Interviewer: The target is the BMC domain of EutK, a bacterial microcompartment shell protein from Escherichia coli: ALGLLEVDGMVAAIDAADAMLKAANVRLLSHEVLDPGRLTLVVEGDLAACRAALDAGCAAAMRTGRVISRKEIGRPDDDTQWLVT

The starting antibody Fv, with its heavy chain (HC) and light chain (LC) each numbered sequentially, is: VH: QVQLVQSGAEVKKPGSSVKVSCKASGYTNDHYGVSWVRQAPGQGLEYLGIILPFLNFINYNEKFKGRVTITADKSTSTAYMELSSLRSEDTAVYYCARQTFGPRSGEEPPFVWGQGTMVTVSS VL: DVVMTQSPLSLPVTLGQPASISCRSSQSLLYSDGNTFFYWFQQRPGQSPRRLIYEVSKRDSGVPDRFSGSGSGTDFTLKISRVEAEDVGVYYCMQFNDNGWTFGQGTKLEIK

Here is the predicted structure of the unmutated complex.
């Protein structure tokens, strides 16, 4: 599973990453910066871990910056019908 | 123990570019940033920018935006800073500094400086 | 932009006496969660800088307990309870925010 957290502010992104890694058994992945000052954090782990990480990361980011969005992707590598088509 | 080793001293003409490297050794892969700072002779410290490879993010000091380019090569644990359109006032010692973010067992985040690279710009 | 102003810029001290360095920021460095990304660095003659204090008051590993940091908001202080010969150098305050790092001008500490 993947957890995605988009934040506004470099400090918020650093704090969110720290909080997510402390809160759950997830691995932080690299992601492209789409706009100046907007960063997307991507974590990988089981779905429950990704949700716990996103909760913690979101709380941390709101204290030092802003959260733009959060999202969970349950099975990004799943071979579901839409992946086959 | 992390150590940062920078490339050697350079003498450059005005209008040219310089690219300084900063190689990290002896450290496990943590979430980190590499900052670039310069110090003109007899002067204080001046921030140029920071790269956060784990976020694919770069911040530049507005004063140098457009002249400074910071990159990193994760496979060699090396960061680079390139300063273009050099002038005599760019003569300085250029430092890299590595700051670790994220959790470590009961410790402060590591913070390490390179040895510095003297860049002399003269005609 | 944040401006960091140190005082004094030159600090001659008698060996064994206390020293105090002030740093003022043009804006509050306090975040809503109580965090402050404020640091003190020491640069001995001919050497690279090294971190002494992080998060206002936390000493880095290997920094003697005669060094202490304090302050909040816009006003910060580095104190050395008893200056030793090895303390000679330039001391910089620094803040970290979304625009990166901003250093103070530096305070040159010398033994009188």
């Amino acid at each position: 599973a993947l957890g995605l957290l988009e934040v506004d502010g470099m400090v918020a992104a650093i704090d969110a990453a720290d909080a997510m890694l402390k809160a759950a058994n997830v691995r932080l992945l690299s992601h492209e910066v789409l706009d100046p000052g907007r960063l997307t954090l991507v974590v990988e782990g089981d779905l429950a871990a990704c949700r716990a990480a996103l909760d913690a990361g979101c709380a941390a980011a709101m204290r030092t910056g802003r959260v733009i969005s959060r999202k969970e992707i349950g099975r990004p590598d799943d071979d579901t019908q839409w992946l086959v088509t | 123990q992390v150590q940062l080793v920078q490339s050697g001293a350079e003498v450059k003409k005005p209008g040219s570019s310089v690219k300084v490297s900063c190689k990290a050794s002896g450290y496990t892969n943590d979430h980190y940033g590499v900052s670039w700072v310069r110090q003109a002779p007899g002067q204080g410290l001046e921030y140029l920018g920071i790269i956060l490879p784990f976020l694919n993010f770069i911040n530049y000091n507005e004063k140098f935006k457009g002249r400074v380019t910071i990159t990193a090569d994760k496979s060699t644990s090396t960061a680079y800073m390139e300063l273009s359109s050099l002038r005599s006032e760019d003569t300085a010692v250029y430092y890299c500094a590595r700051q670790t973010f994220g959790p470590r067992s009961g410790e402060e985040p590591p913070f390490v400086w390179g040895q510095g690279t003297m860049v002399t710009v003269s005609s | 932009d944040v401006v960091m102003t140190q005082s004094p810029l030159s600090l001659p001290v008698t060996l064994g006496q206390p020293a105090s360095i002030s740093c003022r920021s043009s804006q509050s460095l306090l975040y809503s969660d109580g965090n402050t990304f404020f640091y003190w660095f020491q640069q001995r003659p001919g050497q690279s800088p090294r971190r002494l204090i992080y998060e206002v008051s936390k000493r880095d590993s290997g920094v003697p307990d005669r060094f202490s940091g304090s302050g909040s908001g816009t006003d910060f202080t580095l104190k050395i309870s008893r200056v030793e010969a090895e303390d000679v150098g330039v001391y910089y305050c620094m803040q970290f925010n979304d625009n990166g790092w901003t250093f103070g001008q530096g305070t040159k500490l010398e033994i009188k």

Designer: All structures and binding outcomes here come from computed models rather than measurements.

Interviewer: What happens with HC R to S at position 104, LC F to M at position 96 and LC N to D at position 99?

Designer: Predicted binding is essentially unchanged. LC F96 rests against target M10 and I14, whereas methionine only grazes V11 and I14. The other two positions make little or no contact before or after. The start remains the working design.

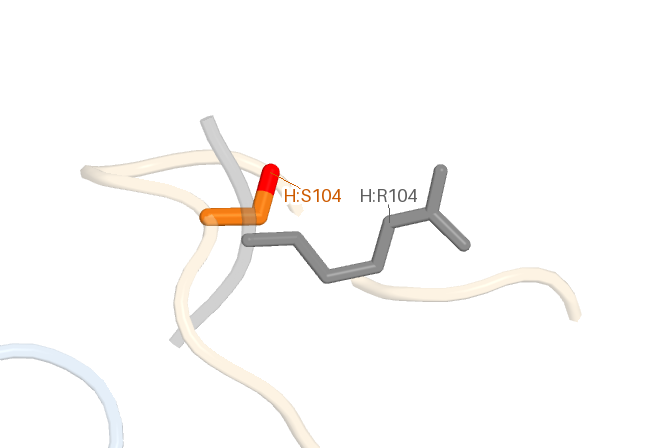
HC R to S at position 104, old binder overlaid on the new pose, with the old side chain gray, the new orange, and no target residue (otherwise blue) close enough to draw. The close-ups each come from a single predicted structure, whose polar contacts are dashed; the description keeps to bonds found in a majority of the models.

Interviewer: And LC F to M at position 96 alone?

Designer: Computed binding again holds level. Methionine trades target M10 and I14 for V11, while HC H31 gains a hydrogen bond to the target backbone. Gains may offset losses, and the mutation is not kept.

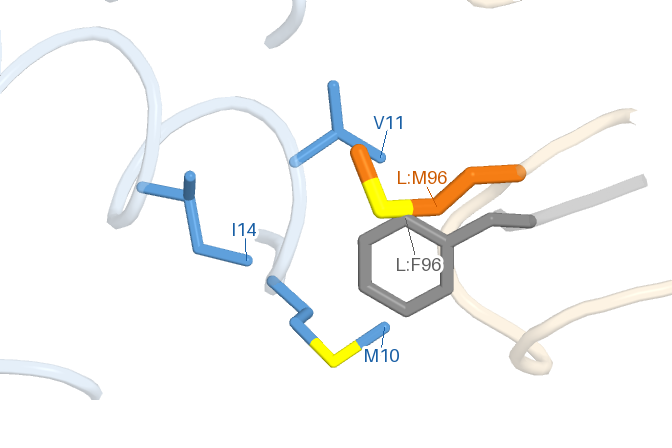
LC F to M at position 96, with target M10, V11 and I14.

Interviewer: What about HC L to I at position 52, LC F to R at position 37 and LC G to L at position 100?

Designer: The modelled interface deteriorates sharply, leaving no reliable pose. The original residues meet target M10, V11 and I14. Arginine's charge may suit that hydrophobic patch poorly, but any of the three mutations could be responsible.

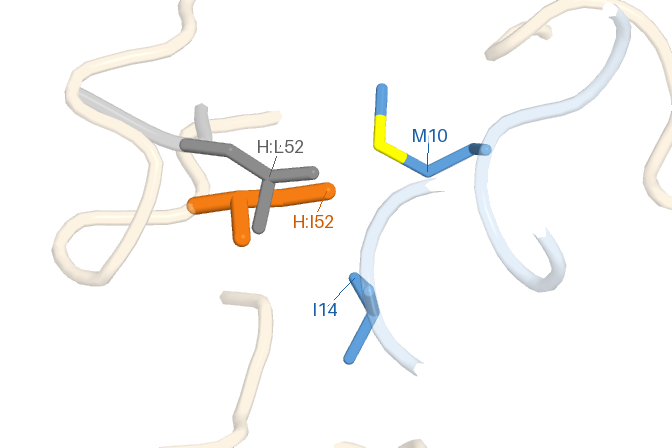
HC L to I at position 52, with target M10 and I14.

Interviewer: How do LC Y to D at position 31 and LC N to S at position 97 fare?

Designer: Predicted binding is slightly reduced. The tyrosine lies against target V11 and T64, while aspartate only brushes R63 and T64. LC position 97 stays marginal, so losing the ring is the likelier cause.

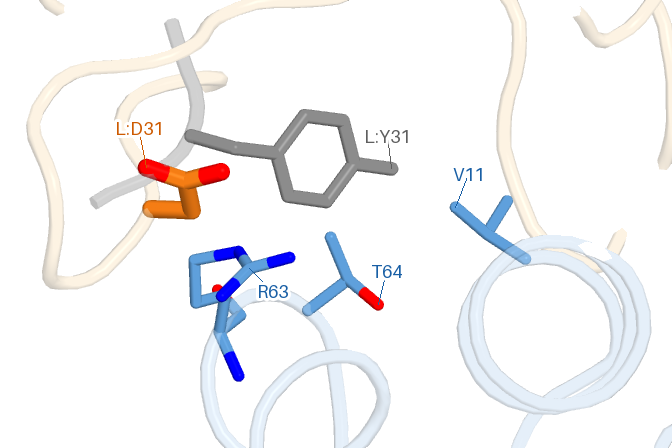
LC Y to D at position 31, with target V11, R63 and T64.

Interviewer: And HC L to N at position 55 with LC D to T at position 98?

Designer: Computed binding goes down steeply, and the antibody cannot be placed with confidence. HC L55 normally contacts target A13 and L41, and LC D98 hydrogen-bonds to the backbone of target M10 and V11. Disturbing either could explain it.

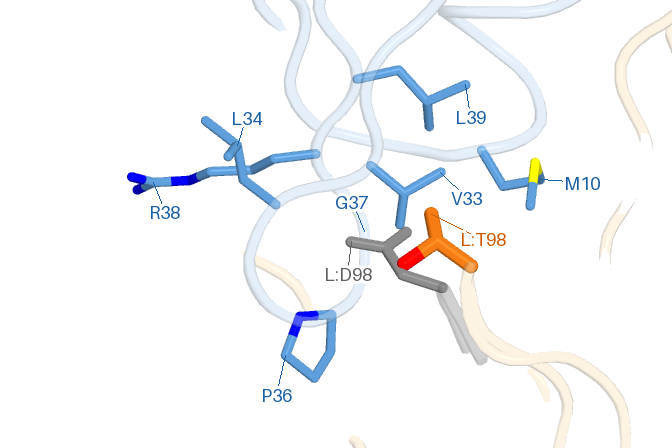
LC D to T at position 98, old binder overlaid on the new pose, with target residues including M10, V33 and L39.

Interviewer: What of HC L to V at position 55, HC N to M at position 59 and HC F to M at position 101?

Designer: This candidate is expected to reduce affinity greatly. The original side chains cover target M10, A13, I14 and L41. Valine may be too short to replace leucine, but the new pose is too uncertain to tell.

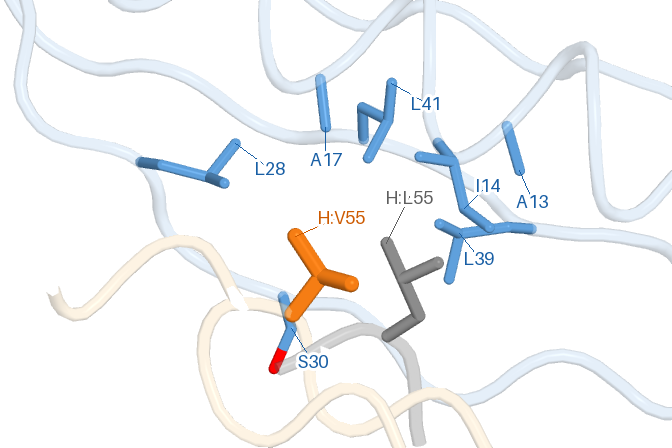
HC L to V at position 55, with target residues including A13, I14 and L41.

Interviewer: Suppose HC F to M at position 101 comes with HC I to L at position 50 and HC P to W at position 53?

Designer: Predicted binding is about the same. HC M101 still meets target I14, HC L50 still meets target M10, and the tryptophan finds no steady partner. That tolerance points toward HC position 55 or 59 in the previous candidate.

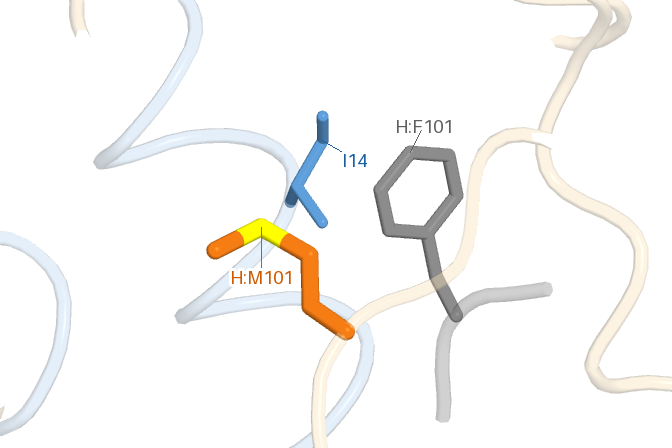
HC F to M at position 101, with target I14.

Interviewer: How about HC P to S at position 103 with LC Y to D at position 31?

Designer: Computed binding hardly moves, so the start is still the working design. The HC S103 backbone hydrogen-bonds to target D18 and K22, which proline only skims, while LC D31 loses the tyrosine's contacts. The effects may cancel.

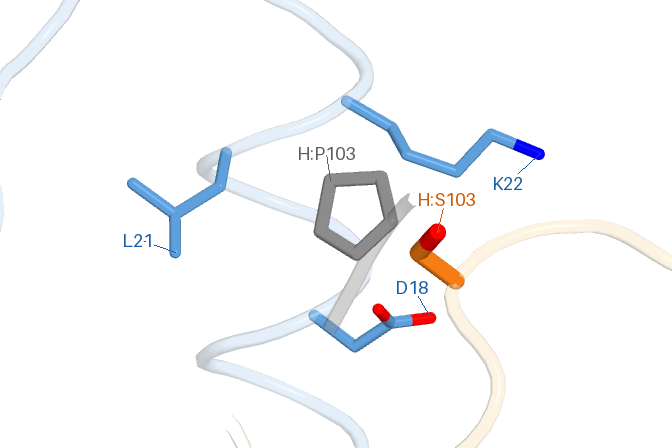
HC P to S at position 103, with target D18, L21 and K22.

Interviewer: What about HC F to V at position 57, HC G to I at position 102 and LC F to Y at position 37?

Designer: Predicted binding is improved, and all three enter the working design. Glycine scarcely reaches target D18, whereas isoleucine lies along A17, D18 and L21 on a target helix. HC V57 keeps target M10 and L39, and LC Y37 keeps target V11. Filling the space beside the helix probably drives the gain, though no candidate isolates it.

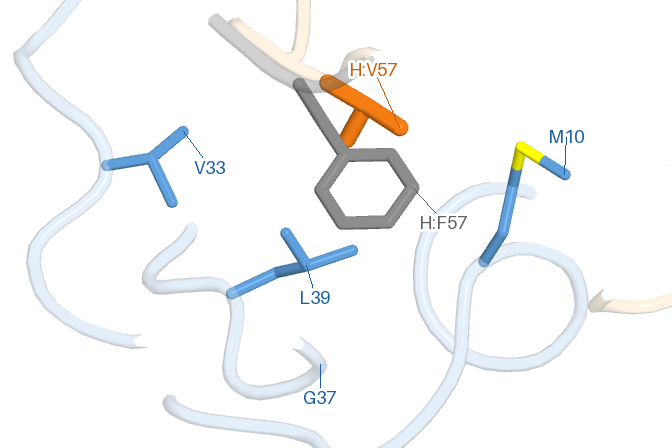
HC F to V at position 57, with target M10, V33, G37 and L39.

Interviewer: And HC I to Q at position 50, LC F to V at position 96 and LC D to M at position 98?

Designer: The modelled interface deteriorates severely, with no dependable pose. All three original residues contact target M10. Adding polarity, shrinking a ring and removing a hydrogen-bond acceptor may together be too much for that site.

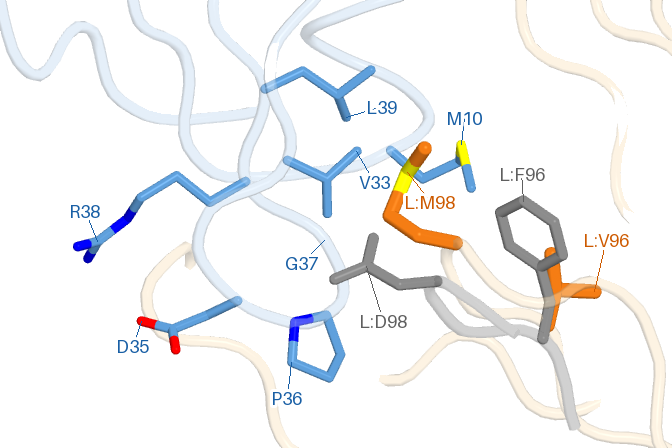
LC D to M at position 98 and F to V at position 96, old binder overlaid on the new pose, with target residues including M10, V33 and L39.

Interviewer: What follows from HC S to P at position 105 and LC D to S at position 33?

Designer: Computed binding goes up slightly, and both are carried forward. LC D33 sits against target D15, another negative charge. Serine plausibly relieves that repulsion, and LC N35 gains a hydrogen bond to the same aspartate. HC position 105 has no steady contact either way, though proline could influence its loop.

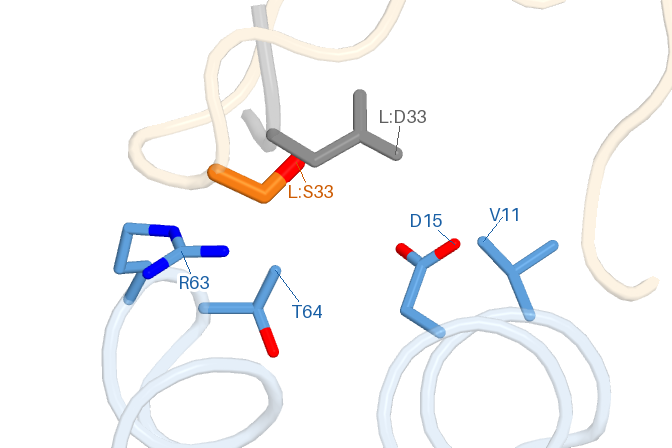
LC D to S at position 33, with target V11, D15, R63 and T64.

Interviewer: And in the LC, S to N at position 33, N to D at position 35 and V to A at position 56?

Designer: Predicted binding is roughly unchanged, and none is kept. LC positions 33 and 56 make little or no contact. LC D35 replaces the hydrogen bond to target D15 with a like-charge pairing, and the contacts don't clearly explain why that is tolerated.

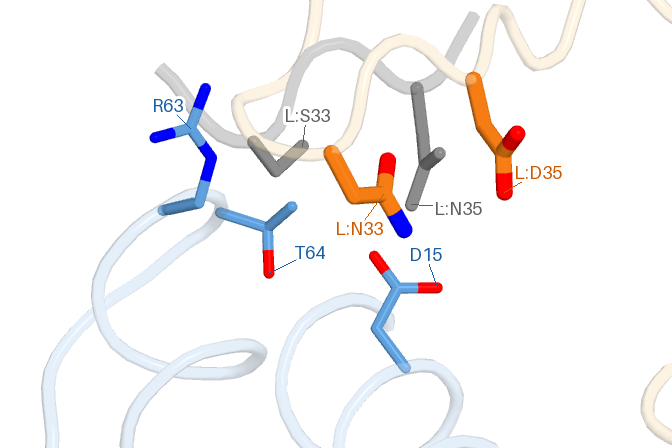
LC S to N at position 33 and N to D at position 35, with target D15, R63 and T64.

Interviewer: What does LC T to K at position 36 do?

Designer: It is expected to enhance affinity slightly, and joins the working design. Threonine has no steady contact, but the long, positive lysine forms salt bridges with target D15 and D18, about one helical turn apart. LC N35 loses its bond to target D15, and LC D98 a salt bridge to target R66, which may limit the gain.

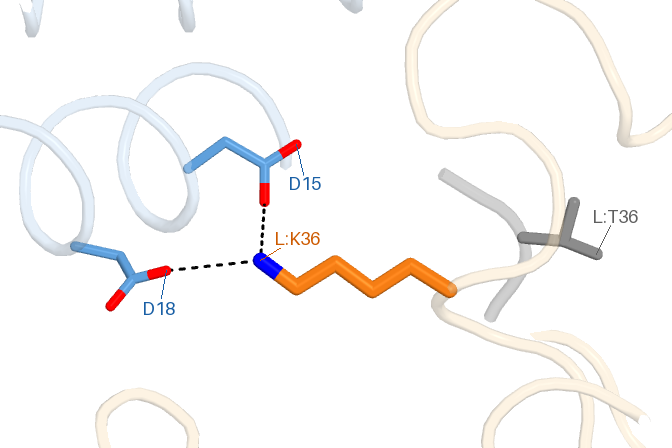
LC T to K at position 36, with target D15 and D18.

Interviewer: How about HC N to G at position 56 with LC S to N at position 33?

Designer: Computed binding stays level, so neither is retained. Glycine gives up a hydrogen bond to the backbone of target H31, suggesting that bond is dispensable. LC position 33 goes from faint contact to nothing steady.

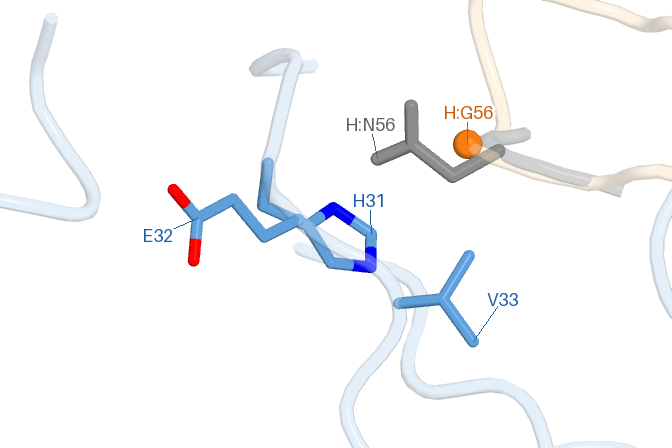
HC N to G at position 56, with target H31, E32 and V33.

Interviewer: And HC N to Y at position 56?

Designer: Predicted binding is effectively unchanged. Tyrosine exchanges that hydrogen bond for contact along target S30, H31 and E32. This loop seems to accept small and large neighbours alike, and asparagine stays.

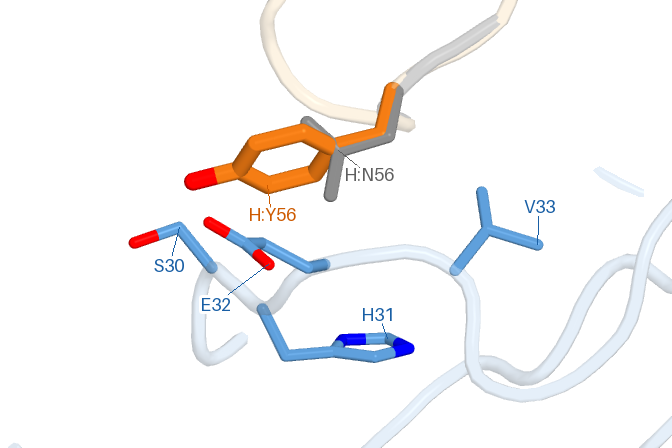
HC N to Y at position 56, with target S30, H31, E32 and V33.

Interviewer: What about LC D to I at position 98?

Designer: Computed binding goes down. Isoleucine still touches target G9, but its hydrocarbon side chain cannot accept hydrogen bonds from the backbone of M10 and V11. As a lone mutation, it is good evidence that those bonds matter in the model.

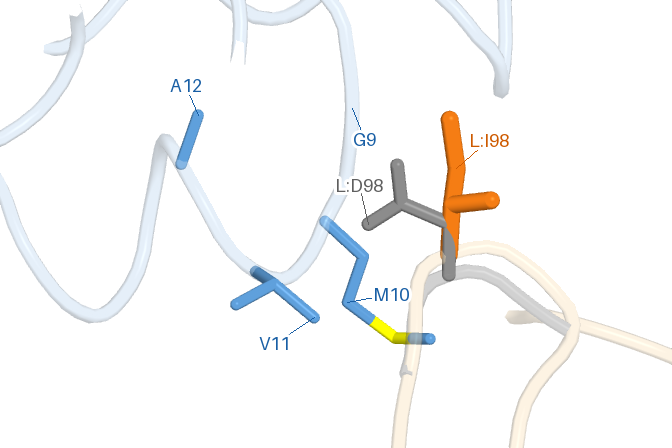
LC D to I at position 98, with target G9, M10, V11 and A12.

Interviewer: And LC N to I at position 97 with LC D to T at position 98?

Designer: Predicted binding is reduced. LC position 97 remains marginal. LC T98 makes a backbone-to-backbone bond with target V11, and LC N99 bonds to the backbone of target M10, but these apparently fail to replace the aspartate's grip.

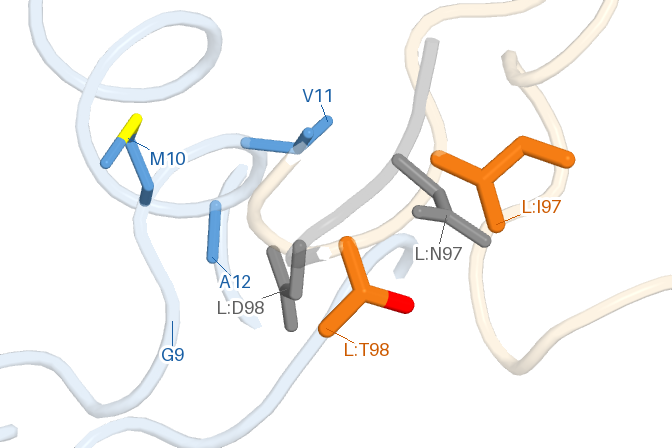
LC D to T at position 98 and N to I at position 97, with target G9, M10, V11 and A12.

Interviewer: How does HC F to L at position 101 fare?

Designer: The modelled interface holds steady, and phenylalanine stays. Leucine meets target I14 as phenylalanine and methionine do, so hydrophobic contact seems sufficient without a ring.

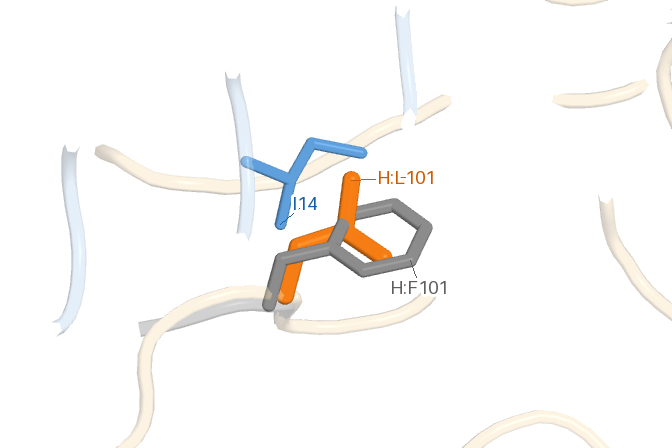
HC F to L at position 101, with target I14.

Interviewer: What of HC N to G at position 56, LC F to L at position 96 and LC N to D at position 97?

Designer: Computed binding is about the same, and none is adopted. Glycine loses the bond to target H31, leucine loses target I14 and only skims M10 and V11, and LC position 97 stays peripheral. The contacts don't explain why these losses cost so little.

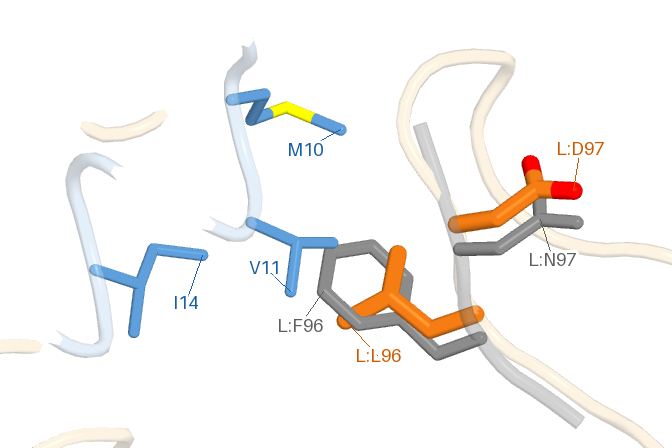
LC F to L at position 96 and N to D at position 97, with target M10, V11 and I14.

Interviewer: Which candidate ranks highest overall?

Designer: The one carrying HC V57, I102 and P105 with LC S33, K36 and Y37. Its predicted binding is greatly improved over the start, with moderate confidence in the modelled interface.

Its sequence is: VH: QVQLVQSGAEVKKPGSSVKVSCKASGYTNDHYGVSWVRQAPGQGLEYLGIILPFLNVINYNEKFKGRVTITADKSTSTAYMELSSLRSEDTAVYYCARQTFIPRPGEEPPFVWGQGTMVTVSS VL: DVVMTQSPLSLPVTLGQPASISCRSSQSLLYSSGNKYFYWFQQRPGQSPRRLIYEVSKRDSGVPDRFSGSGSGTDFTLKISRVEAEDVGVYYCMQFNDNGWTFGQGTKLEIK

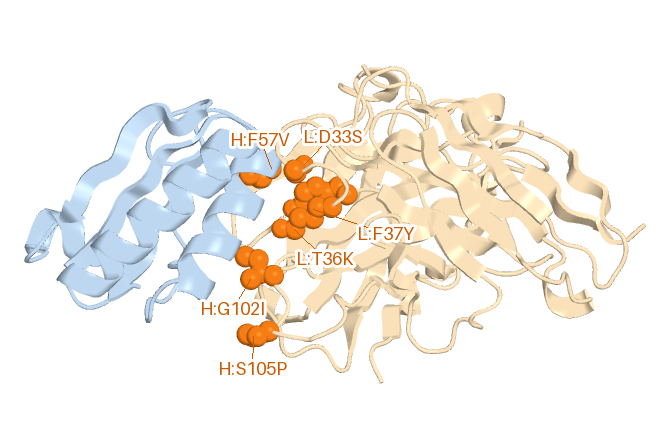
The whole final complex, target pale blue and binder pale orange, with side chains that differ from the start as orange spheres.

Interviewer: What does this target want from a binder?

Designer: The predictions favor hydrophobic cover over target M10, V11, A13 and I14, supplied by HC I50, L52, L55, V57 and F101 with LC Y37 and F96. They favor aspartate at LC position 98 to hold the target backbone, lysine at LC position 36 to pair with target D15 and D18, and probably a bulky hydrophobic residue at HC position 102 and a neutral one at LC position 33. HC position 56 is permissive, while HC position 101 and LC position 96 accept leucine or methionine.

The clearest thing to avoid is replacing LC D98. On weaker evidence from combined mutations, the predictions also disfavor a shorter or polar residue at HC position 55 and arginine at LC position 37, beside the hydrophobic patch.